Designing a minibinder against a MarR family regulator

A tyrosine, offering both an aromatic ring and a hydroxyl group, stood out on the helical site addressed here. Around it lay two prolines, several aliphatic and polar side chains, and a short loop. The site belonged to a MarR family transcriptional regulator from Geobacteraceae, and the binder was a three-helix protein of 71 residues. All structures and binding outcomes below were computed rather than measured.

Target sequence: MSPSDNRQLDIGKSVGFLLAKAYQRASLLFKETFEGHDLTPQQFGVLGFLWQEDGLSQSELSARSQIDRTTMGGLIDRLEKEGLVSRRSHPDDRRAYRICLTPRGKALQSELTPLAYSALAKLTAKLDPQEIETLKSLLEKLRS

Starting binder: MSFDERIRDFFRRSGPETLEEARGVAYYYLEYYGAEFNADFSSSGRLSLEEIERLLDLAEPVIRRYLEERQ

Predicted starting complex, target first:
């Protein structure tokens, strides 16, 4: 074997593979924890942004979540069908809508937040607080 | 509501089953609600990592009691 053939990508230790597997585990934990609520991670994320600031436009939700506008439109449609949000007219633009929580959508915050933290705690169970903060800092660098 | 009571209430709603999970839940609770526990946080509204770790150590008896009661 030539020396040039002995160097290959160690896929199992690559940052891309590790990130993909961590995300797969996060998705599984979310599914198990939220089983009784019939809610996807992306739908939960949209609700999460609205719990922080209600009445955001689709464009503002897209920008904050880094979800493209077409996908965001579909997420909003599903949340509206479930009675969790409603579209309201934008005061200065008849073509624009504000996405507002319904009373059911508002009430879910107190119900779902402890469950979300349970799923996160399981995901990061082997990390101490310093490691969690470092991980968050590194992931912010990766997504910017 | 006291620190102990708030943590126990949050555990009842989140349902941690192991010590590691319960410390994790408490960590995320303190990251979010920490300003409510210490007037010294009034200027920033956030606990330092050192303060969170101290409060987690204070929470350990509450965590262990909660897990024992689940048995």
């Amino acid at each position: 074997m030539s020396p040039s053939d002995n160097r290959q990508l160690d896929i199992g230790k690559s940052v891309g593979f590790l990130l993909a597997k961590a995300y797969q585990r996060a998705s599984l934990l979310f599914k198990e924890t939220f089983e009784g609520h019939d809610l996807t991670p992306q739908q939960f994320g949209v609700l999460g942004f609205l719990w922080q600031e209600d009445g955001l436009s689709q464009s503002e939700l897209s920008a904050r979540s880094q979800i493209d506008r077409t996908t965001m439109g579909g997420l909003i449609d599903r949340l509206e069908k479930e009675g969790l949000v409603s579209r309201r007219s934008h005061p200065d633009d008849r073509r624009a809508y504000r996405i507002c929580l319904t009373p059911r959508g508002k009430a879910l915050q107190s119900e779902l937040t402890p469950l979300a933290y349970s799923a996160l705690a399981k995901l990061t169970a082997k990390l101490d607080p310093q490691e969690i903060e470092t991980l968050k800092s590194l992931l912010e660098k990766l997504r910017s | 509501m006291s620190f102990d009571e708030r943590i126990r209430d949050f555990f009842r709603r989140s349902g941690p089953e192991t010590l590691e999970e319960a410390r994790g839940v408490a960590y995320y609770y303190l990251e979010y609600y920490g300003a409510e526990f210490n007037a010294d946080f009034s200027s920033s509204g956030r606990l330092s990592l050192e303060e969170i770790e101290r409060l987690l150590d204070l929470a350990e008896p509450v965590i262990r009691r909660y897990l024992e009661e689940r048995q």

In the starting model, the binder's first helix placed F10, R13 and S14 around target P114. Its second helix set Y28 and Y32 against that tyrosine, target Y117, while its third touched target P129 through L49 and E53. Each step made one or more swaps in the reference, meaning the best binder so far, and was compared with it.

Step 1. Three swaps came together: R to K at position 13, Y to Q at position 33 and L to F at position 49. Predicted binding was essentially unchanged. Binder K13 still touched target P114 but lacked arginine's hydrogen bond to the S110 backbone, while binder Q33 reached target Y117 and F49 kept leucine's partners, target P129 and Q130. Even with added packing elsewhere there was no net gain, so the starting binder remained the reference.

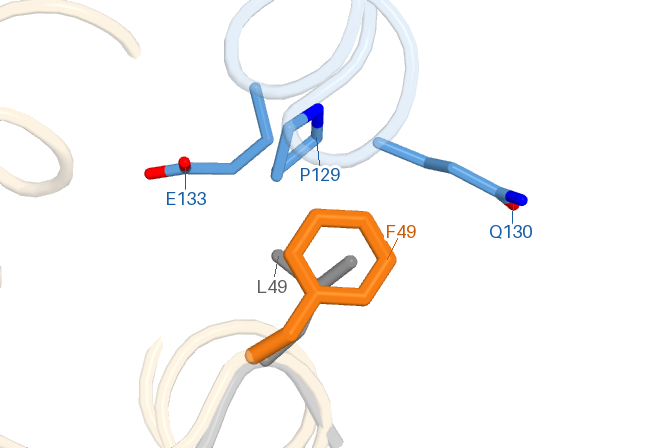
L to F at position 49 is shown with the old side chain gray, the new one orange, and target P129, Q130 and E133 blue. Only one of the repeated predictions is pictured each time, with dashes for its possible hydrogen bonds; only those that persist from model to model count as bonds in the text.

Step 2. Swapping E to K at position 20 left predicted binding about the same. The glutamate, on helix 2, had only grazed target A125, whereas the lysine lay against target K126 and L127 and hydrogen-bonded to the K126 backbone. Binder E21 meanwhile lost target K122, so one contact may have been traded for another.

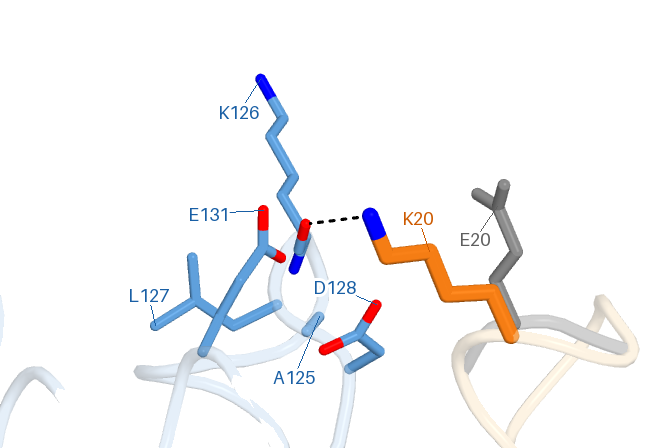
E to K at position 20 is shown near target A125, K126 and L127, with the reference overlaid on the new pose.

Step 3. With Y to Q at position 28, the binder was predicted to bind more weakly. Y28 had rested against target Y117 and L120 and hydrogen-bonded to T124. The variant could not be placed reliably, but glutamine, although able to hydrogen-bond, probably could not replace the ring's broad nonpolar surface.

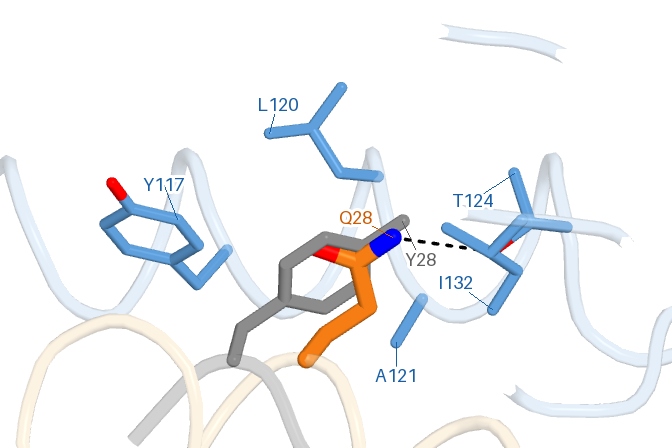
Y to Q at position 28 is shown among target Y117, L120, T124 and I132.

Step 4. This step combined S to D at position 14, E to A at position 21 and E to Q at position 53, and predicted binding was reduced. Binder S14 had contacted target P114 and S118, E21 had touched target K122, and E53 had touched target P129. No dependable arrangement emerged. A charge pressed against P114 may have been costly, but the swaps could not be separated.

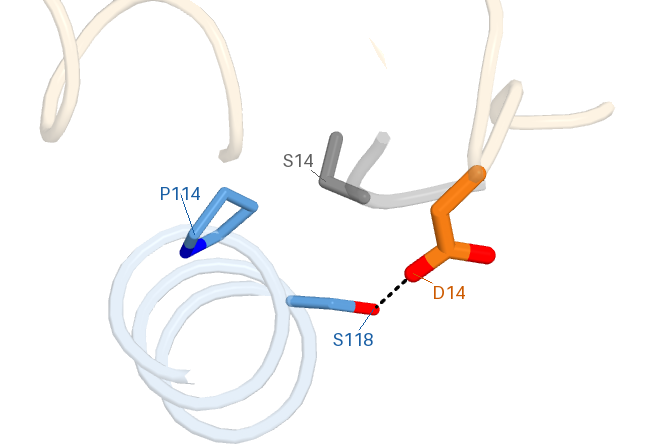
S to D at position 14 is shown beside target P114 and S118.

Step 5. After E to D at position 21, Y to Q at position 27 and Y to F at position 28, predicted binding was weaker. These helix 2 swaps shortened the side chain beside target K122, removed the ring lying on target P129 and I132, and deleted the hydroxyl available to target T124. Any of those losses could have mattered, and the new placement was too uncertain to say which.

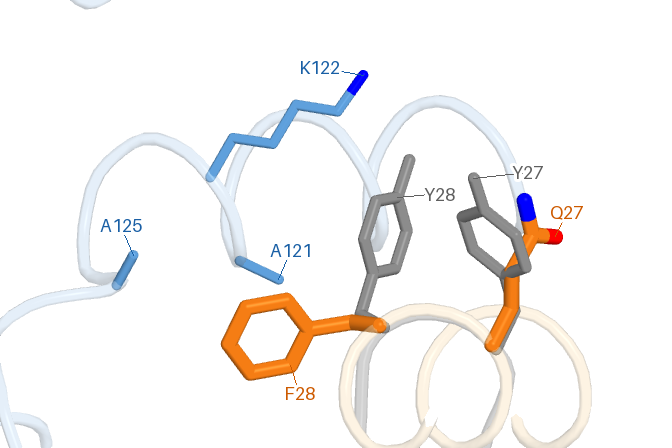
Y to F at position 28 and Y to Q at position 27 are shown with target A121, K122 and A125, the reference overlaid.

Step 6. The swaps F to A at position 10, S to N at position 14 and L to F at position 56 reduced predicted binding. Binder F10 had covered target P114 and Y117, with S14 alongside, while L56 had only brushed target P129. The model settled on no clear binding mode. Lost hydrophobic bulk at position 10 was one plausible cause among the three.

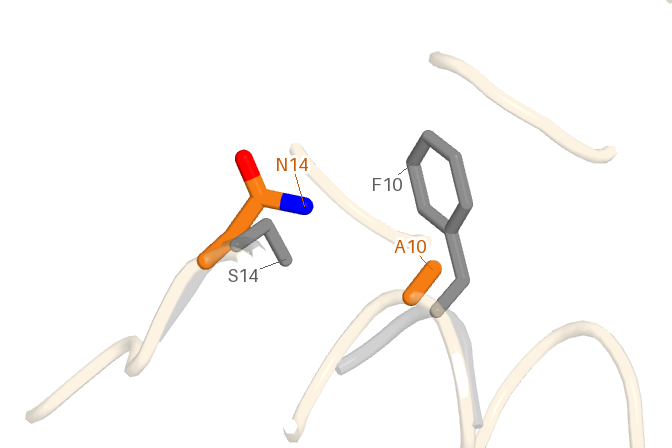
S to N at position 14 and F to A at position 10 are shown with the reference overlaid and no target residue in view.

Step 7. A variant carrying S to M at position 14, E to F at position 21 and V to T at position 25 was predicted to bind more weakly. The first two swaps put larger side chains where the binder had met target P114 and K122, and the third added a hydroxyl near target Y117 and A121. Crowding was possible, though no trustworthy complex was available to confirm it.

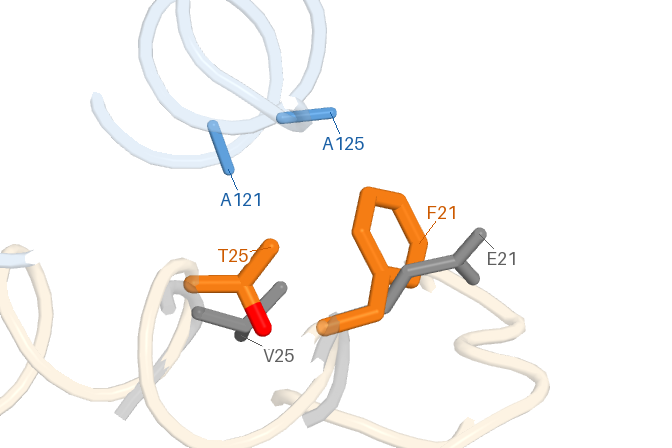
E to F at position 21 and V to T at position 25 are shown with target A121 and A125, the reference overlaid.

Step 8. With E to D at position 20, E to T at position 21 and E to D at position 31, predicted binding held about level. On helix 2, D20 touched target A125, and T21 touched target A121 and K122. The shorter D31 lost the salt bridge to target K136 while staying near the like-charged E133. That bridge was apparently either dispensable or offset by the new packing.

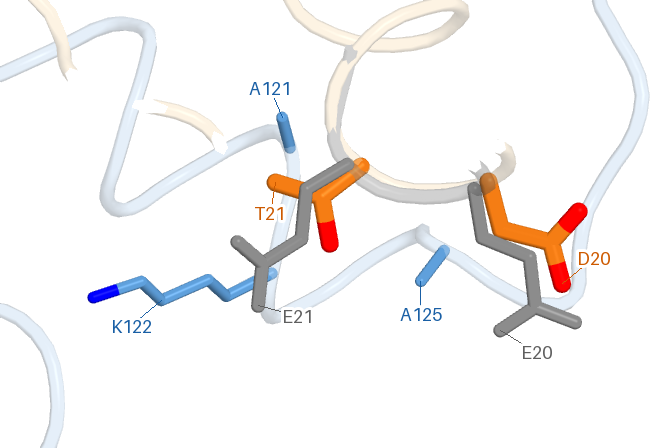
E to T at position 21 and E to D at position 20 are shown beside target A121, K122 and A125.

Step 9. Combining Y to F at position 27, L to K at position 49 and E to F at position 53 made predicted binding weaker. All three original residues had touched target P129, and Y27 had also hydrogen-bonded to target E133. The variant's position was uncertain, but losing that hydroxyl or bringing a charge to the nonpolar proline ring could have contributed.

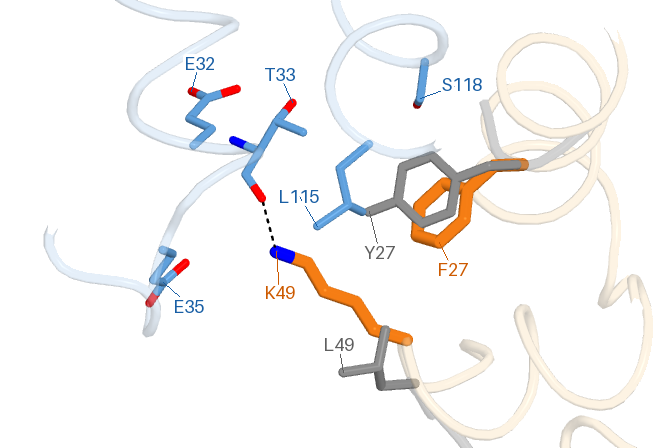
L to K at position 49 and Y to F at position 27 are shown with target E32, T33, E35, L115 and S118, the reference overlaid.

Step 10. The swaps were S to N at position 14, G to M at position 24 and Y to W at position 32, and predicted binding was reduced. Each enlarged a residue facing the target, near P114, A121 and Y117 respectively, and no reliable geometry resulted. Every variant with a larger residue at position 14 had now fared worse, suggesting limited room there, although each had carried other swaps.

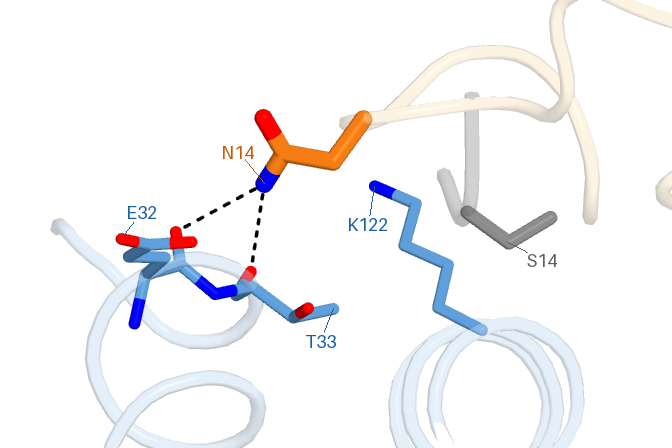
S to N at position 14 is shown with target E32, T33 and K122, the reference overlaid.

Step 11. Swapping R to D at position 12 left predicted binding essentially unchanged. Neither residue made lasting contact with the target from this part of helix 1, which probably explained why even a charge reversal was tolerated.

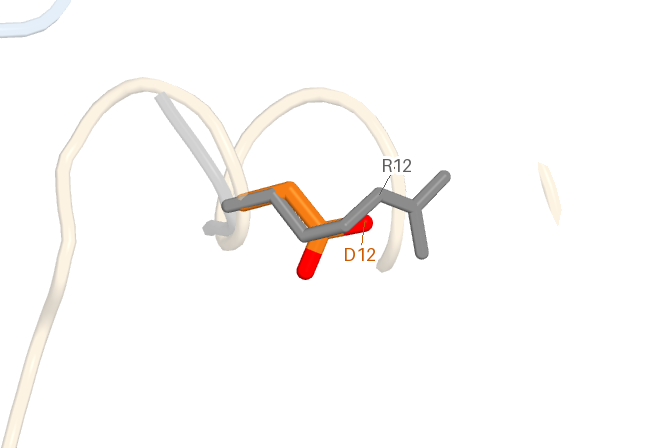
R to D at position 12 is shown with no target residue close enough to draw.

Step 12. With R to L at position 13, E to S at position 31 and L to E at position 56, the binder was predicted to bind more weakly. Leucine could not supply arginine's hydrogen bond to target S110, serine could not form a salt bridge with target K136, and glutamate added charge near target P129. The model gave no firm placement. Since the first two interactions had each been lost without net harm in steps 1 and 8, their joint loss or the new side chains may have been responsible.

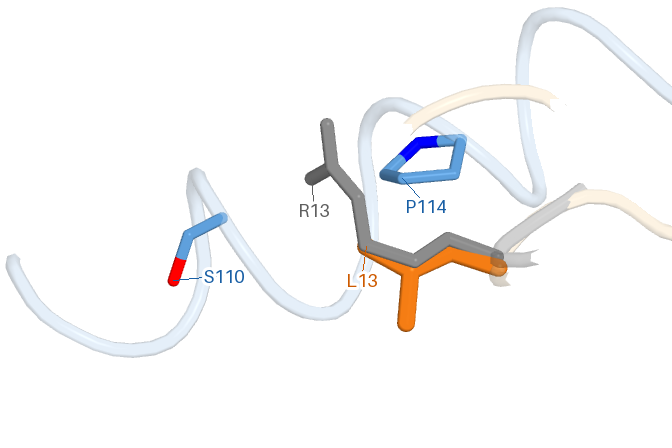
R to L at position 13 is shown beside target S110 and P114.

Step 13. The single swap Y to V at position 28 reduced predicted binding. Valine was hydrophobic, but probably too short to span target Y117 and L120, and it had no hydroxyl for T124. Although the variant's contacts could not be established, this result and step 3 suggested that neither polarity nor a small nonpolar group could replace the tyrosine. The starting binder was still the reference.

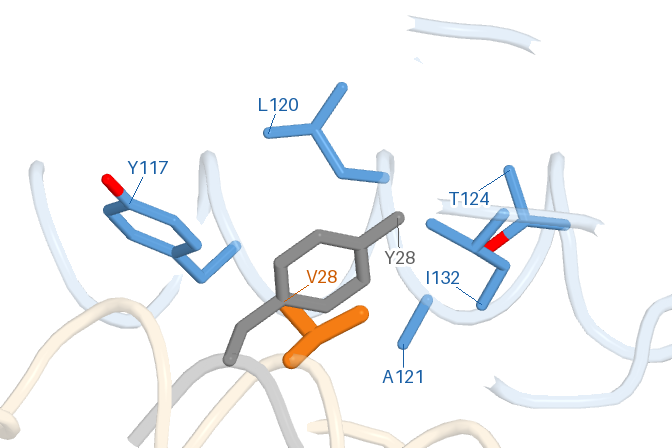
Y to V at position 28 is shown among target Y117, L120, T124 and I132.

Step 14. After F to L at position 11, S to A at position 14 and G to N at position 24, predicted binding was stronger, and all three swaps entered the reference. Position 11 stayed out of contact, and A14 kept serine's packing on target P114 and its backbone hydrogen bond to S118. On helix 2, glycine had scarcely reached target A121, whereas N24 rested on it and hydrogen-bonded to the target's T124 side chain and the backbones of T124 and L127. An amide can both donate and accept hydrogen bonds, making N24 the likeliest contributor, though it was not tested alone. Elsewhere, new packing included binder Y28 on target I132, while binder E53 left target P129.

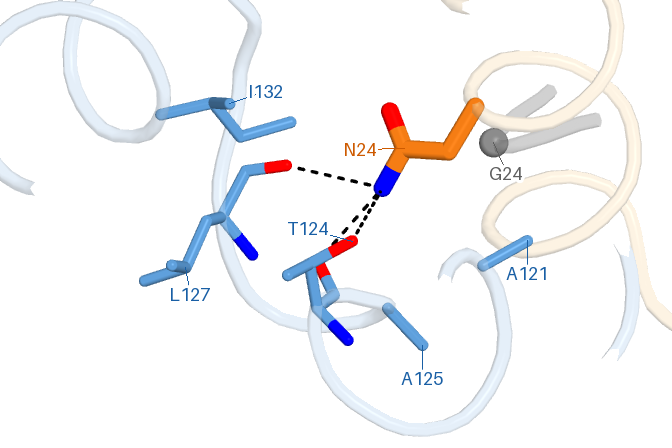
G to N at position 24 is shown among target A121, T124, A125 and L127.

Step 15. Swapping N to W at position 24 made predicted binding weaker, so asparagine stayed. Tryptophan touched more of the target, spanning A121, A125, D128, P129 and I132, and retained the backbone hydrogen bonds. However, the bond to the T124 side chain disappeared, binder Y27 and Y28 both lost target I132, and Y27 lost its hydrogen bond to target E133. The large ring seemed to gain its contacts at its neighbours' expense.

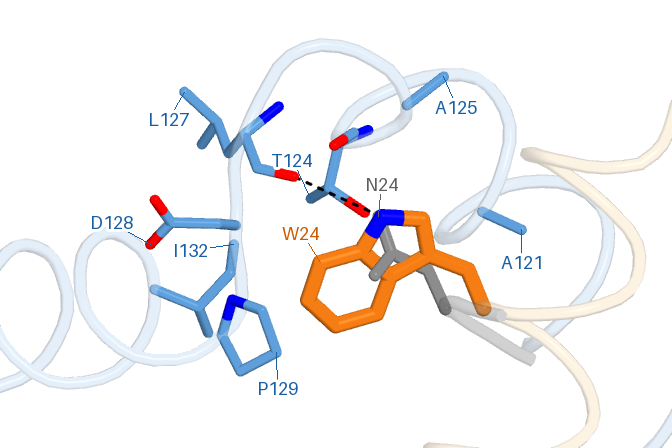
N to W at position 24 is shown among target A121, T124, L127, P129 and I132.

Step 16. A variant with F to I at position 10, L to F at position 49 and D to R at position 57 was predicted to bind more tightly and became the reference. Binder I10 kept target P114 and Y117 but lost T113, F49 touched the same target residues as leucine, and R57 made no steady contact. The unaltered binder R23 now hydrogen-bonded to the target L127 backbone and lay against D128 and P129, while binder E20 and Y28 lost target A125 and A121 respectively. A small repositioning may have helped, but the contacts singled out no swap, and F49 had also appeared in the neutral step 1.

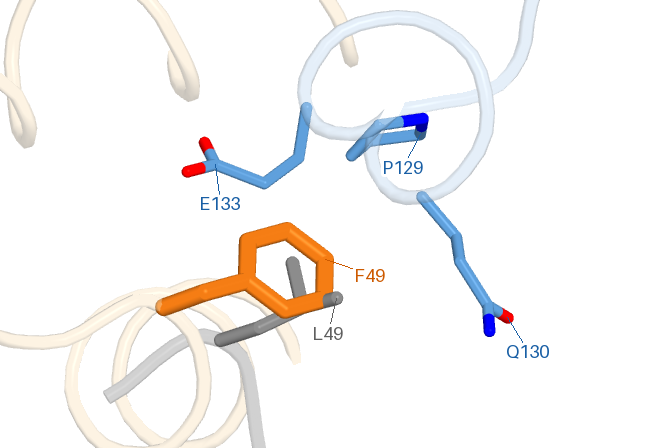
L to F at position 49 is shown beside target P129, Q130 and E133.

Step 17. Together, R to K at position 13, L to E at position 58 and R to E at position 65 left predicted binding about the same, and none was kept. As in step 1, lysine preserved the packing on target P114 without the hydrogen bond to S110, suggesting that this bond added little. The two helix 3 positions stayed clear of the target.

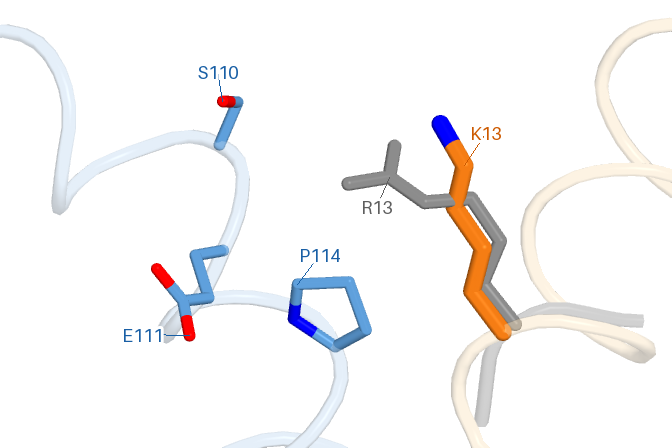
R to K at position 13 is shown beside target S110, E111 and P114.

Step 18. With L to E at position 58 alone, predicted binding was effectively unchanged, and the reference stood. Neither side chain engaged the target, consistent with this helix 3 position lying outside the interface.

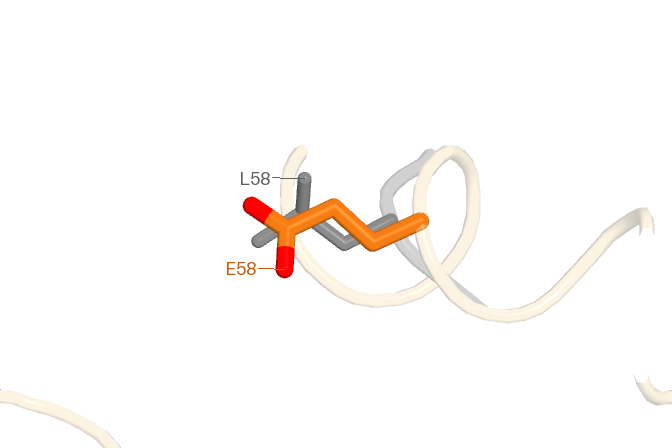
L to E at position 58 is shown with no target residue close enough to draw.

Step 19. Swapping Y to E at position 32 improved predicted binding, and the variant became the reference. The helix 2 tyrosine had by then only skimmed target Q52 and Y117, whereas glutamate hydrogen-bonded to Y117. Because the swap was made alone, the gain belonged to it. A carboxylate accepting a bond from the target's hydroxyl probably offered more than a loosely placed ring.

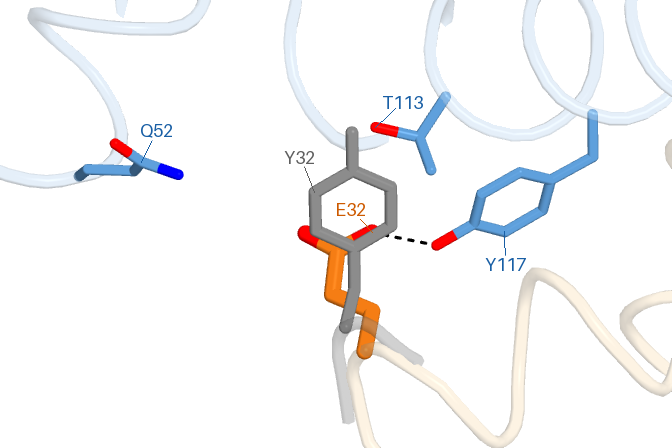
Y to E at position 32 is shown with target Q52, T113 and Y117.

The best design overall carried the swaps from steps 14, 16 and 19, and its predicted binding was far stronger than the starting binder's, with a confidently modelled interface.

Final binder: MSFDERIRDILRRAGPETLEEARNVAYYYLEEYGAEFNADFSSSGRLSFEEIERLLRLAEPVIRRYLEERQ

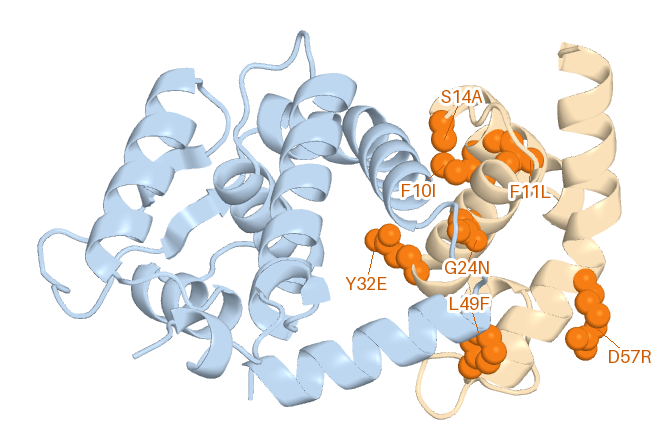
The final complex is shown with the target pale blue, the binder pale orange, and side chains that differ from the start as orange spheres.

Against this target, the predictions favored an interface centred on the binder's second helix. Position 28 called for tyrosine, which covered target Y117, L120 and I132 while hydrogen-bonding to T124. Position 24 suited a compact amide that could pair with target T124 and the L127 backbone, and position 32 suited a glutamate directed at target Y117. Binder Y27 and R23 extended the contact around target P129, although neither was tested alone.

On either side, the favored design placed hydrophobic residues against the target's prolines: isoleucine at position 10 for P114 and phenylalanine at position 49 for P129. Position 14 appeared to prefer a small residue, position 13 accepted arginine or lysine, and positions 12 and 58 tolerated acidic side chains. The predictions argued most clearly against replacing Y28 with a smaller, nonaromatic residue or crowding position 24 with tryptophan. More tentatively, because those swaps came in groups, they argued against enlarging position 14, trimming position 10 to alanine, replacing Y27, or putting charges at positions 49 and 56 beside target P129.